Side-chain swaps in a minibinder for a DUF3088 family protein

The target is a DUF3088 family protein from Hellea sp.

Target sequence: MNIRSNTITYKDQLFLLPNDFFDNGRQEYCPECAEMWGIINYFPIIKPSLQIIYTSIEKPRKKLVDMIGYENQNCPTLILSNKSPIYQNCGLLSVNGYNFLNNVRDIGRYYSHRFGTSYPRGA

Starting binder sequence: QALSPEEERQQMLEQAIALLARAMRNGGANPDRIASLLEMLLMIENGDMADITYEEESEEIQEYRKRFNRNGDADAARRYFRRQ

Predicted starting complex, target first:
């Protein structure tokens, strides 16, 4: 167990933008991150499985780059712990030995497979 | 209207039990899901909640961004990260 990594090794790491940030000359929010909070609020069973990591609108987003490379800095991104189950055809990506999902709908489906939570409509 | 920690824990327990009952109605057809739900019940019983952290703007990250935003490093970084 690597407790020095600031990572709880049995939890999934969910990277989100803050609720409010300045970009494009105005205060904005990330719609997919807001939807992610909607999913978490609909299905609170997901919460104990998560380490939520707020990162900045500015790039590079160092922890994402260090773990899964410069091409994979989108938020929301869920990086699965090595204890988390894997499902086929869920949009799973792999870089540097990390398995991750990089959009809110794939993340929602992942938990639908894992916990039986409702599937995103149209998915 | 924020829930207390105890109310939030109860909400998580109730949902886990409901999802487990649903999974068990399928005659154990989804044993991996049942195992996942039992693991969550254990985590909730242990008092686990979502952990929330903020990526710090450390001196190292600030220096890294200054190098990226200065001269050719900024141009290279923009090309490198522009896709995102």
């Amino acid at each position: 167990m690597n407790i020095r990594s600031n990572t709880i090794t049995y939890k999934d790491q969910l990277f989100l933008l803050p609720n409010d940030f300045f970009d494009n000359g105005r205060q904005e929010y990330c719609p997919e991150c807001a939807e992610m909070w909607g999913i978490i609020n609909y299905f609170p069973i997901i919460k104990p499985s998560l380490q939520i990591i707020y990162t900045s609108i500015e790039k590079p987003r160092k922890k994402l780059v260090d773990m899964i490379g410069y091409e994979n800095q989108n938020c929301p991104t869920l990086i699965l712990s090595n204890k988390s189950p894997i499902y086929q055809n869920c949009g799973l990506l792999s870089v540097n030995g990390y398995n991750f999902l990089n959009n809110v709908r794939d993340i929602g489906r992942y938990y639908s497979h894992r916990f039986g939570t409702s599937y995103p409509r149209g998915a | 209207q924020a829930l207390s920690p105890e109310e939030e824990r109860q909400q998580m327990l109730e949902q886990a039990i409901a999802l487990l009952a649903r999974a068990m109605r399928n005659g154990g057809a989804n044993p991996d899901r049942i195992a996942s739900l039992l693991e969550m019940l254990l985590m909730i019983e242990n008092g686990d909640m979502a952990d929330i952290t903020y990526e710090e703007e450390s001196e190292e990250i600030q220096e890294y961004r200054k190098r990226f935003n200065r001269n050719g490093d900024a141009d290279a970084a923009r090309r490198y990260f522009r896709r995102q």

All structures and binding effects described here are computed, and none has been observed in an experiment.

The first trial makes the swap I52->V in the binder's strand, where the isoleucine rests against target I52 and Y54. The variant scores below the starting design, which remains the baseline, the best design so far. Valine reaches the same two residues with one carbon fewer, so it probably fills the space between them less completely.

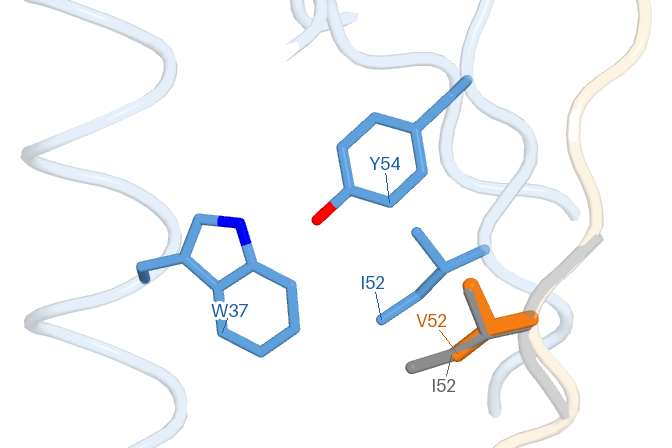
The I52->V swap beside target W37, I52 and Y54, with the old side chain in gray, the new one in orange and target residues in blue. Here and below, any dashes link polar atoms that lie close in one sampled model; the text follows the consensus of the predictions, so the two can differ.

The next trial, Q15->V, alters the binder's first helix. The glutamine hydrogen-bonds to the backbone of target Y42 and I45 and lies against F43, P44 and I45. Predicted binding is weaker, and the swap is dropped. Valine touches only I45, the binder shifts, and binder Q11 and L19 lose their contacts too. A short nonpolar side chain cannot replace the amide's hydrogen bonds, which likely help hold this helix in place.

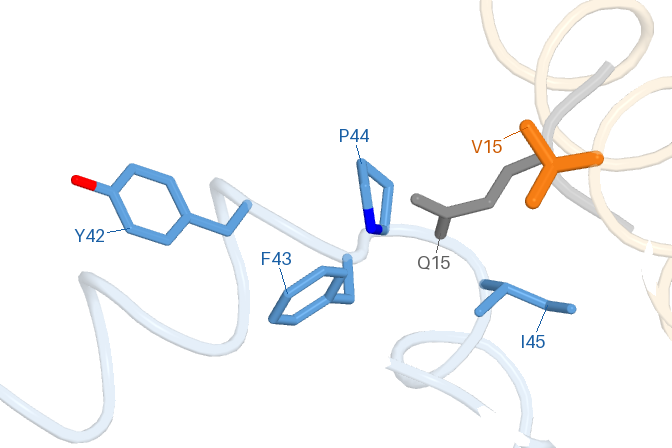
The Q15->V swap with target Y42, F43, P44 and I45.

The trial L19->R/R33->L/I61->D changes three binder helices at once. L19 contacts target I45 and T117, R33 hydrogen-bonds to the backbone of S112 and H113 while lying along F115 and G116, and I61 only grazes K62. Predicted affinity is far lower, so the baseline stands. R19 bonds to the G116 backbone but leaves I45, L33 retains only F115, and D61 meets K62. Losing arginine's hydrogen bonds at position 33 is a plausible cost, though no swap is tested separately.

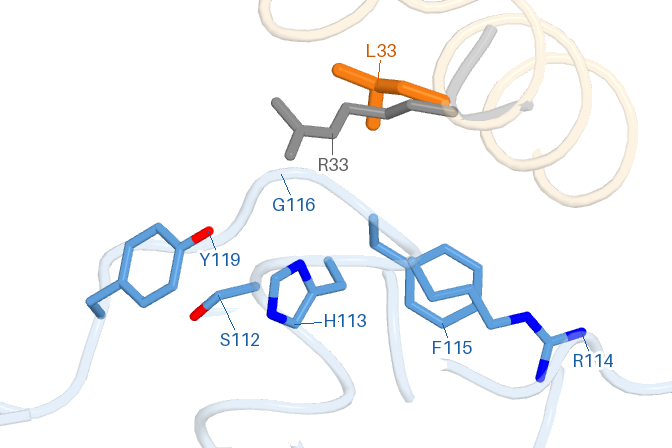
The R33->L swap with target S112, H113, R114, F115, G116 and Y119.

With M12->Q, the trial concerns a first-helix methionine that sits against target P44 and P48. Predicted affinity increases, and this variant becomes the baseline. Glutamine touches the same two prolines. Elsewhere, binder R65 reaches target E58 and binder Q84 forms a backbone hydrogen bond to N74, while a few contacts disappear, including the backbone bond between binder A50 and target K47. The local contacts do not explain the gain.

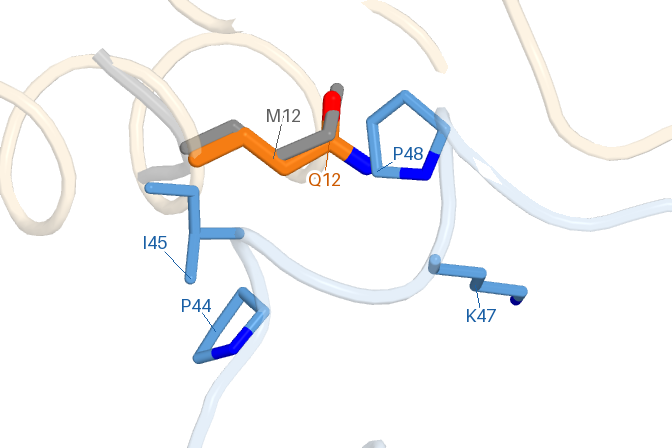
The M12->Q swap with target P44, I45, K47 and P48.

The trial Q11->R/D51->E/T53->I involves the binder's first helix and its strand. Q11 touches target P44. D51 contacts K11 and Q51 and pairs through its backbone with L50 and I52, and T53 continues that pairing with I52 and Y54. The variant scores above the baseline and replaces it, carrying all three swaps forward.

R11 adds a hydrogen bond to the backbone of target N41, E51 adds one to Q51, and binder I53 lies against target Q51 and I53, with the strand pairing intact. The binder also shifts, bringing its E60 into a hydrogen bond with target S56. Longer polar side chains and a nonpolar residue well suited to strands could each contribute, but the credit belongs to the set.

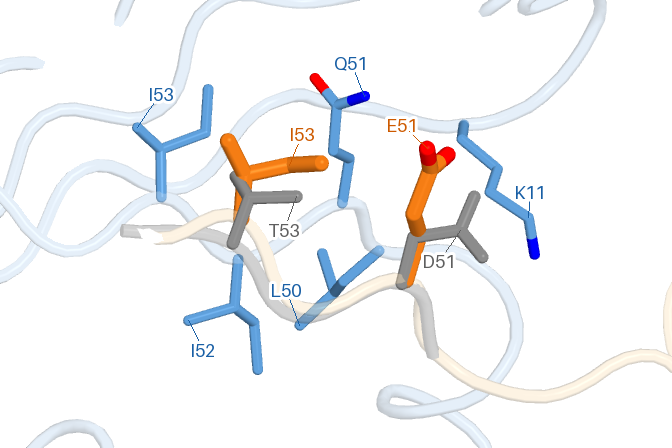
The D51->E and T53->I swaps with target K11, L50, Q51, I52 and I53.

Binder position 15 is revisited in the trial Q15->R, which replaces the glutamine bonded to the backbone of target Y42 and I45. Predicted binding is much weaker, and glutamine stays. The variant cannot be placed reliably on the target, so its contacts are unknown. Arginine can donate hydrogen bonds, but it may be too long for a site that fits a neutral amide.

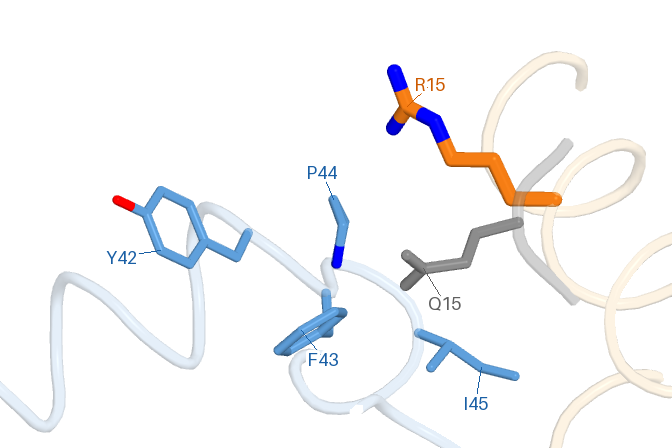
The Q15->R swap with target Y42, F43, P44 and I45.

In the trial E55->D, the residue exchanged is a glutamate in the loop after the binder's strand, in contact with target T55. Predicted affinity is essentially unchanged, and the baseline is kept. The shorter aspartate leaves T55 and merely brushes target Y54, which suggests that the glutamate's contact is worth little.

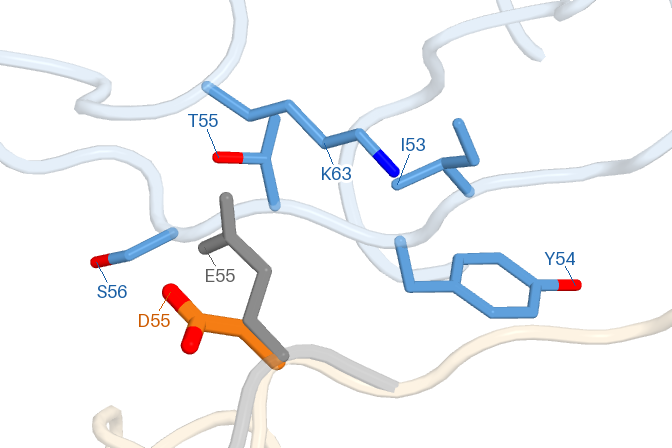
The E55->D swap with target I53, Y54, T55, S56 and K63.

On the other side of the strand, the trial A50->G removes the methyl group of a binder loop residue that touches target K47. The variant scores level with the baseline and is not adopted. Glycine makes only faint contact with K11, K47, P48 and L50. Binder M49 loses its backbone hydrogen bond to target K11, while binder D48 gains a salt bridge to that lysine, so the loop may be trading one interaction for another.

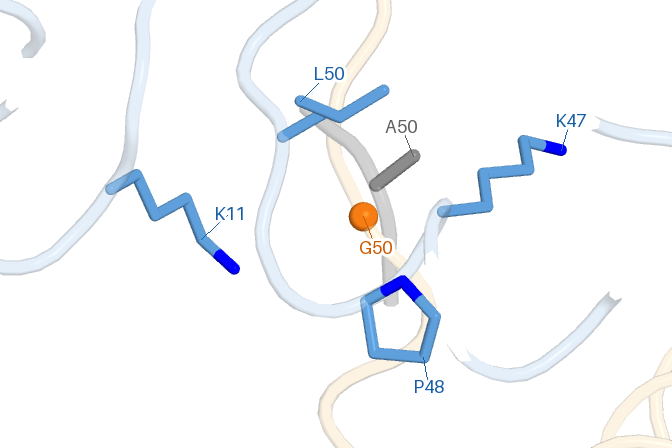
The A50->G swap with target K11, K47, P48 and L50.

The trial E51->Y puts an aromatic ring in the binder's strand. Here the glutamate touches target K11, hydrogen-bonds to Q51 and pairs its backbone with L50 and I52. Predicted affinity decreases sharply, and the swap is discarded. No dependable bound arrangement emerges. Both aspartate and glutamate are accommodated here, so the site may prefer an acid near K11, or may lack room for a ring.

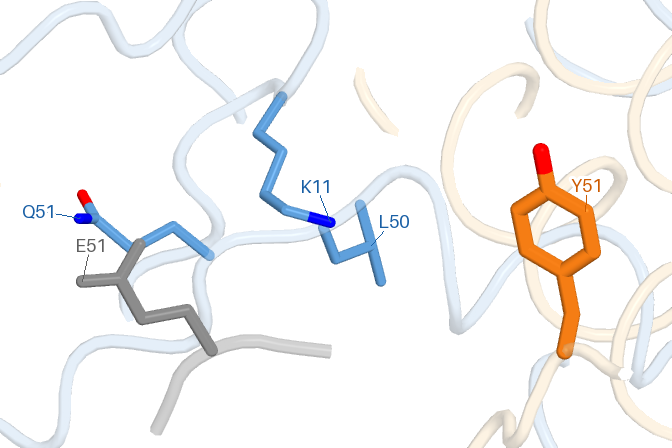
The E51->Y swap, with the variant laid onto the earlier design's pose, beside target K11, L50 and Q51.

Next comes the trial Q15->H/A29->G/S36->D. Binder Q15 makes its two hydrogen bonds to the target backbone, A29 lies in a loop with no lasting target contact, and S36, on the second helix, touches R114 and F115. Predicted binding is weaker, and none of the swaps is retained. Histidine keeps the bond to I45 but loses the one to Y42, G29 stays out of contact, and D36 meets the same partners as serine. The missing bond fits a preference for glutamine at position 15, although the other swaps may share the cost.

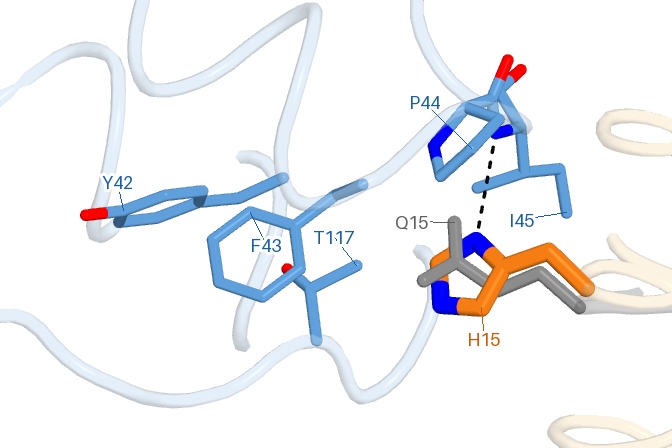
The Q15->H swap with target Y42, F43, P44, I45 and T117.

The trial A16->N/Y54->F/E55->D alters a first-helix alanine against target I45, a strand tyrosine against target Y54, and the loop glutamate against T55. This variant scores far below the baseline and is set aside, with no trustworthy model of its complex. Since E55->D alone makes little difference, suspicion falls on the polar asparagine beside I45, the lost tyrosine hydroxyl, or the combination.

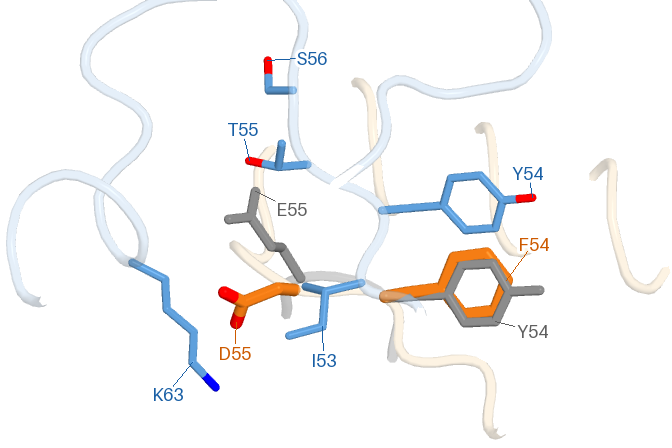
The E55->D and Y54->F swaps with target I53, Y54, T55, S56 and K63.

On the binder's third helix, the trial Y64->M replaces a tyrosine that contacts target P18, N19 and Y54 and hydrogen-bonds to both the backbone and side chain of N19. Predicted affinity is about the same, so the baseline holds. Methionine touches P60 instead. Binder E60 loses its bond to target S56, while binder E55 gains bonds to the backbone of K62 and K63. This part of the binder seems to have alternative, comparable ways of meeting the target.

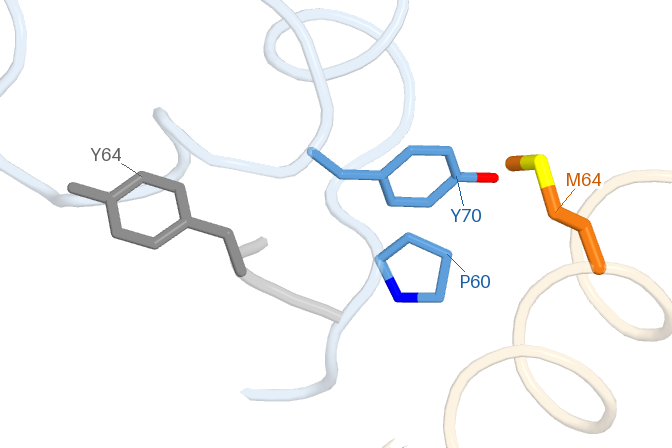
The Y64->M swap, with the old binder laid onto the new pose, beside target P60 and Y70.

The trial L19->F/R33->Y/F68->D acts on the binder leucine against target I45 and T117, the arginine bonded to the S112 and H113 backbone, and a loop phenylalanine with no persistent target contact. Predicted binding is far weaker, and the baseline is unchanged. F19 touches F43, G116 and T117 but not I45. Y33 stays against F115 and G116 without either hydrogen bond, and D68 remains out of contact. The earlier changes at positions 19 and 33 also sacrifice these interactions, which suggests that they matter without showing which position matters more.

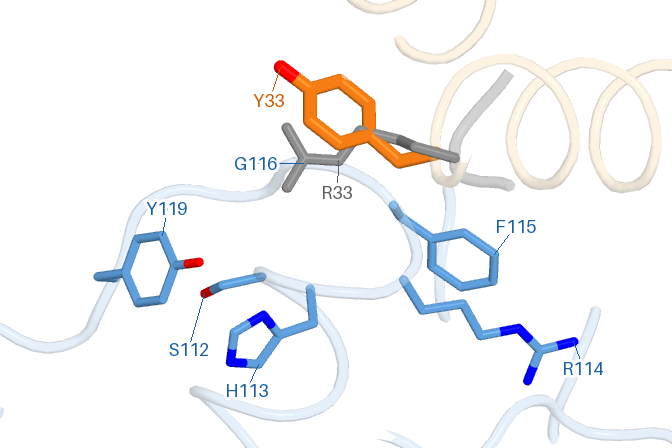
The R33->Y swap with target S112, H113, R114, F115, G116 and Y119.

In the trial L37->I, a leucine on the binder's second helix, resting against target F115, becomes its isomer. Predicted affinity hardly moves, and leucine is kept. Isoleucine touches I45 as well as F115, and the binder shifts, losing the bond between its E60 and target S56. Either branched nonpolar side chain appears adequate for this hydrophobic patch.

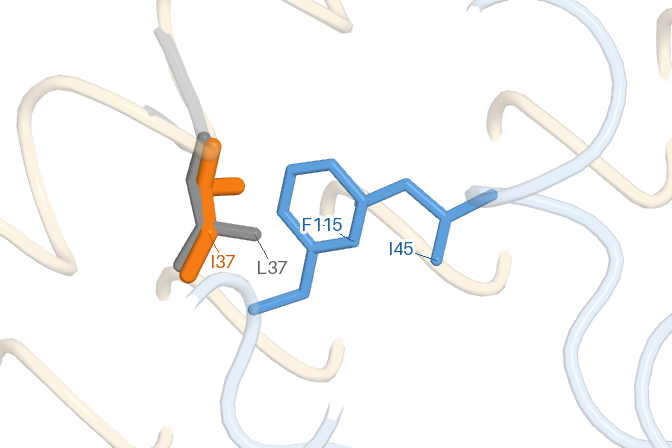
The L37->I swap with target I45 and F115.

Another trial combines R11->I/E55->N/I61->L. Binder R11 bonds to the backbone of target N41 and touches P44, E55 contacts T55, and I61 now lies against P18, Y54, T55 and S56. Predicted affinity is lower, and the swaps are not carried forward. I11 keeps P44 but cannot make the hydrogen bond, N55 only skims target Y54, and L61 keeps all of isoleucine's partners. Binder E60 also leaves S56. Because similar losses at positions 55 and 60 are tolerated in other trials, the N41 bond is a reasonable suspect, though it is not isolated.

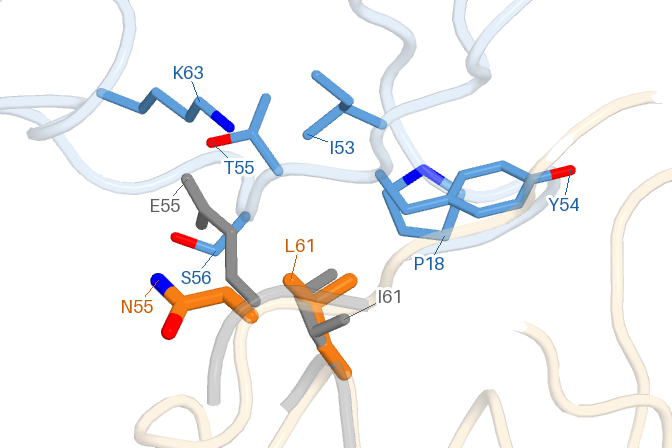
The I61->L and E55->N swaps with target P18, I53, Y54, T55, S56 and K63.

The trial A16->W greatly enlarges the binder alanine that faces target I45. The variant scores far below the baseline and is rejected. Tryptophan still touches I45, and new hydrogen bonds even appear from binder Q12 to the P44 backbone and from binder R22 to the G116 backbone, so the contacts do not account for the drop. Crowding is a possibility, consistent with the poor result for the variant carrying asparagine here.

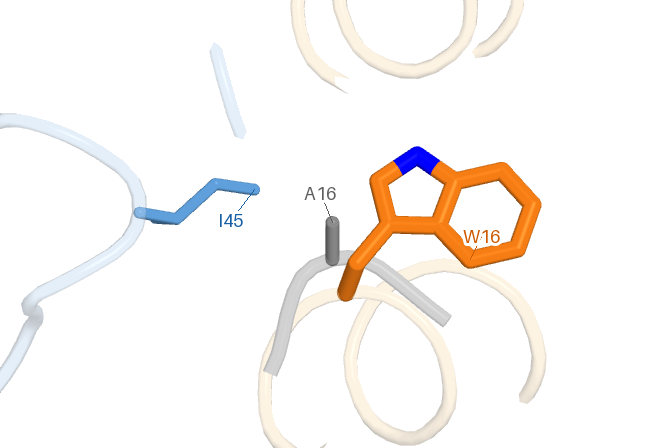
The A16->W swap with target I45.

The best design overall carries Q11->R/M12->Q/D51->E/T53->I. Its predicted binding is far stronger than that of the starting design, and its interface is modelled with confidence.

Final binder sequence: QALSPEEERQRQLEQAIALLARAMRNGGANPDRIASLLEMLLMIENGDMAEIIYEEESEEIQEYRKRFNRNGDADAARRYFRRQ

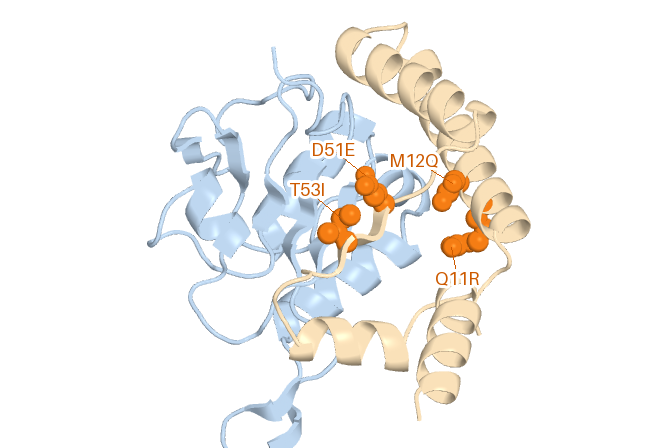
The final complex, with the target in pale blue, the binder in pale orange and side chains that differ from the start as orange spheres.

Along target N41 to P48, the predictions favor a binder helix that bonds to exposed backbone and fits closely around P44 and I45. Glutamine at binder position 15 is the clearest preference, since the variants with valine, arginine or histidine all score lower. Glutamine is also favored over methionine at 12, alanine over bulky tryptophan at 16, and, less certainly, arginine at 11. Near target S112 to T117, the predictions favor keeping binder L19 and R33 together, with leucine or isoleucine at 37 against F115.

Along target L50 to Y54, they favor a paired binder strand with an acid rather than tyrosine at 51 and isoleucine rather than valine at 52. Isoleucine at 53 is supported as part of a group. Binder positions 50, 55 and 64 each tolerate the single swap tried. The main changes to avoid are those that remove hydrogen bonds from binder positions 15 and 33 to the target's backbone or introduce large side chains at 15, 16 and 51.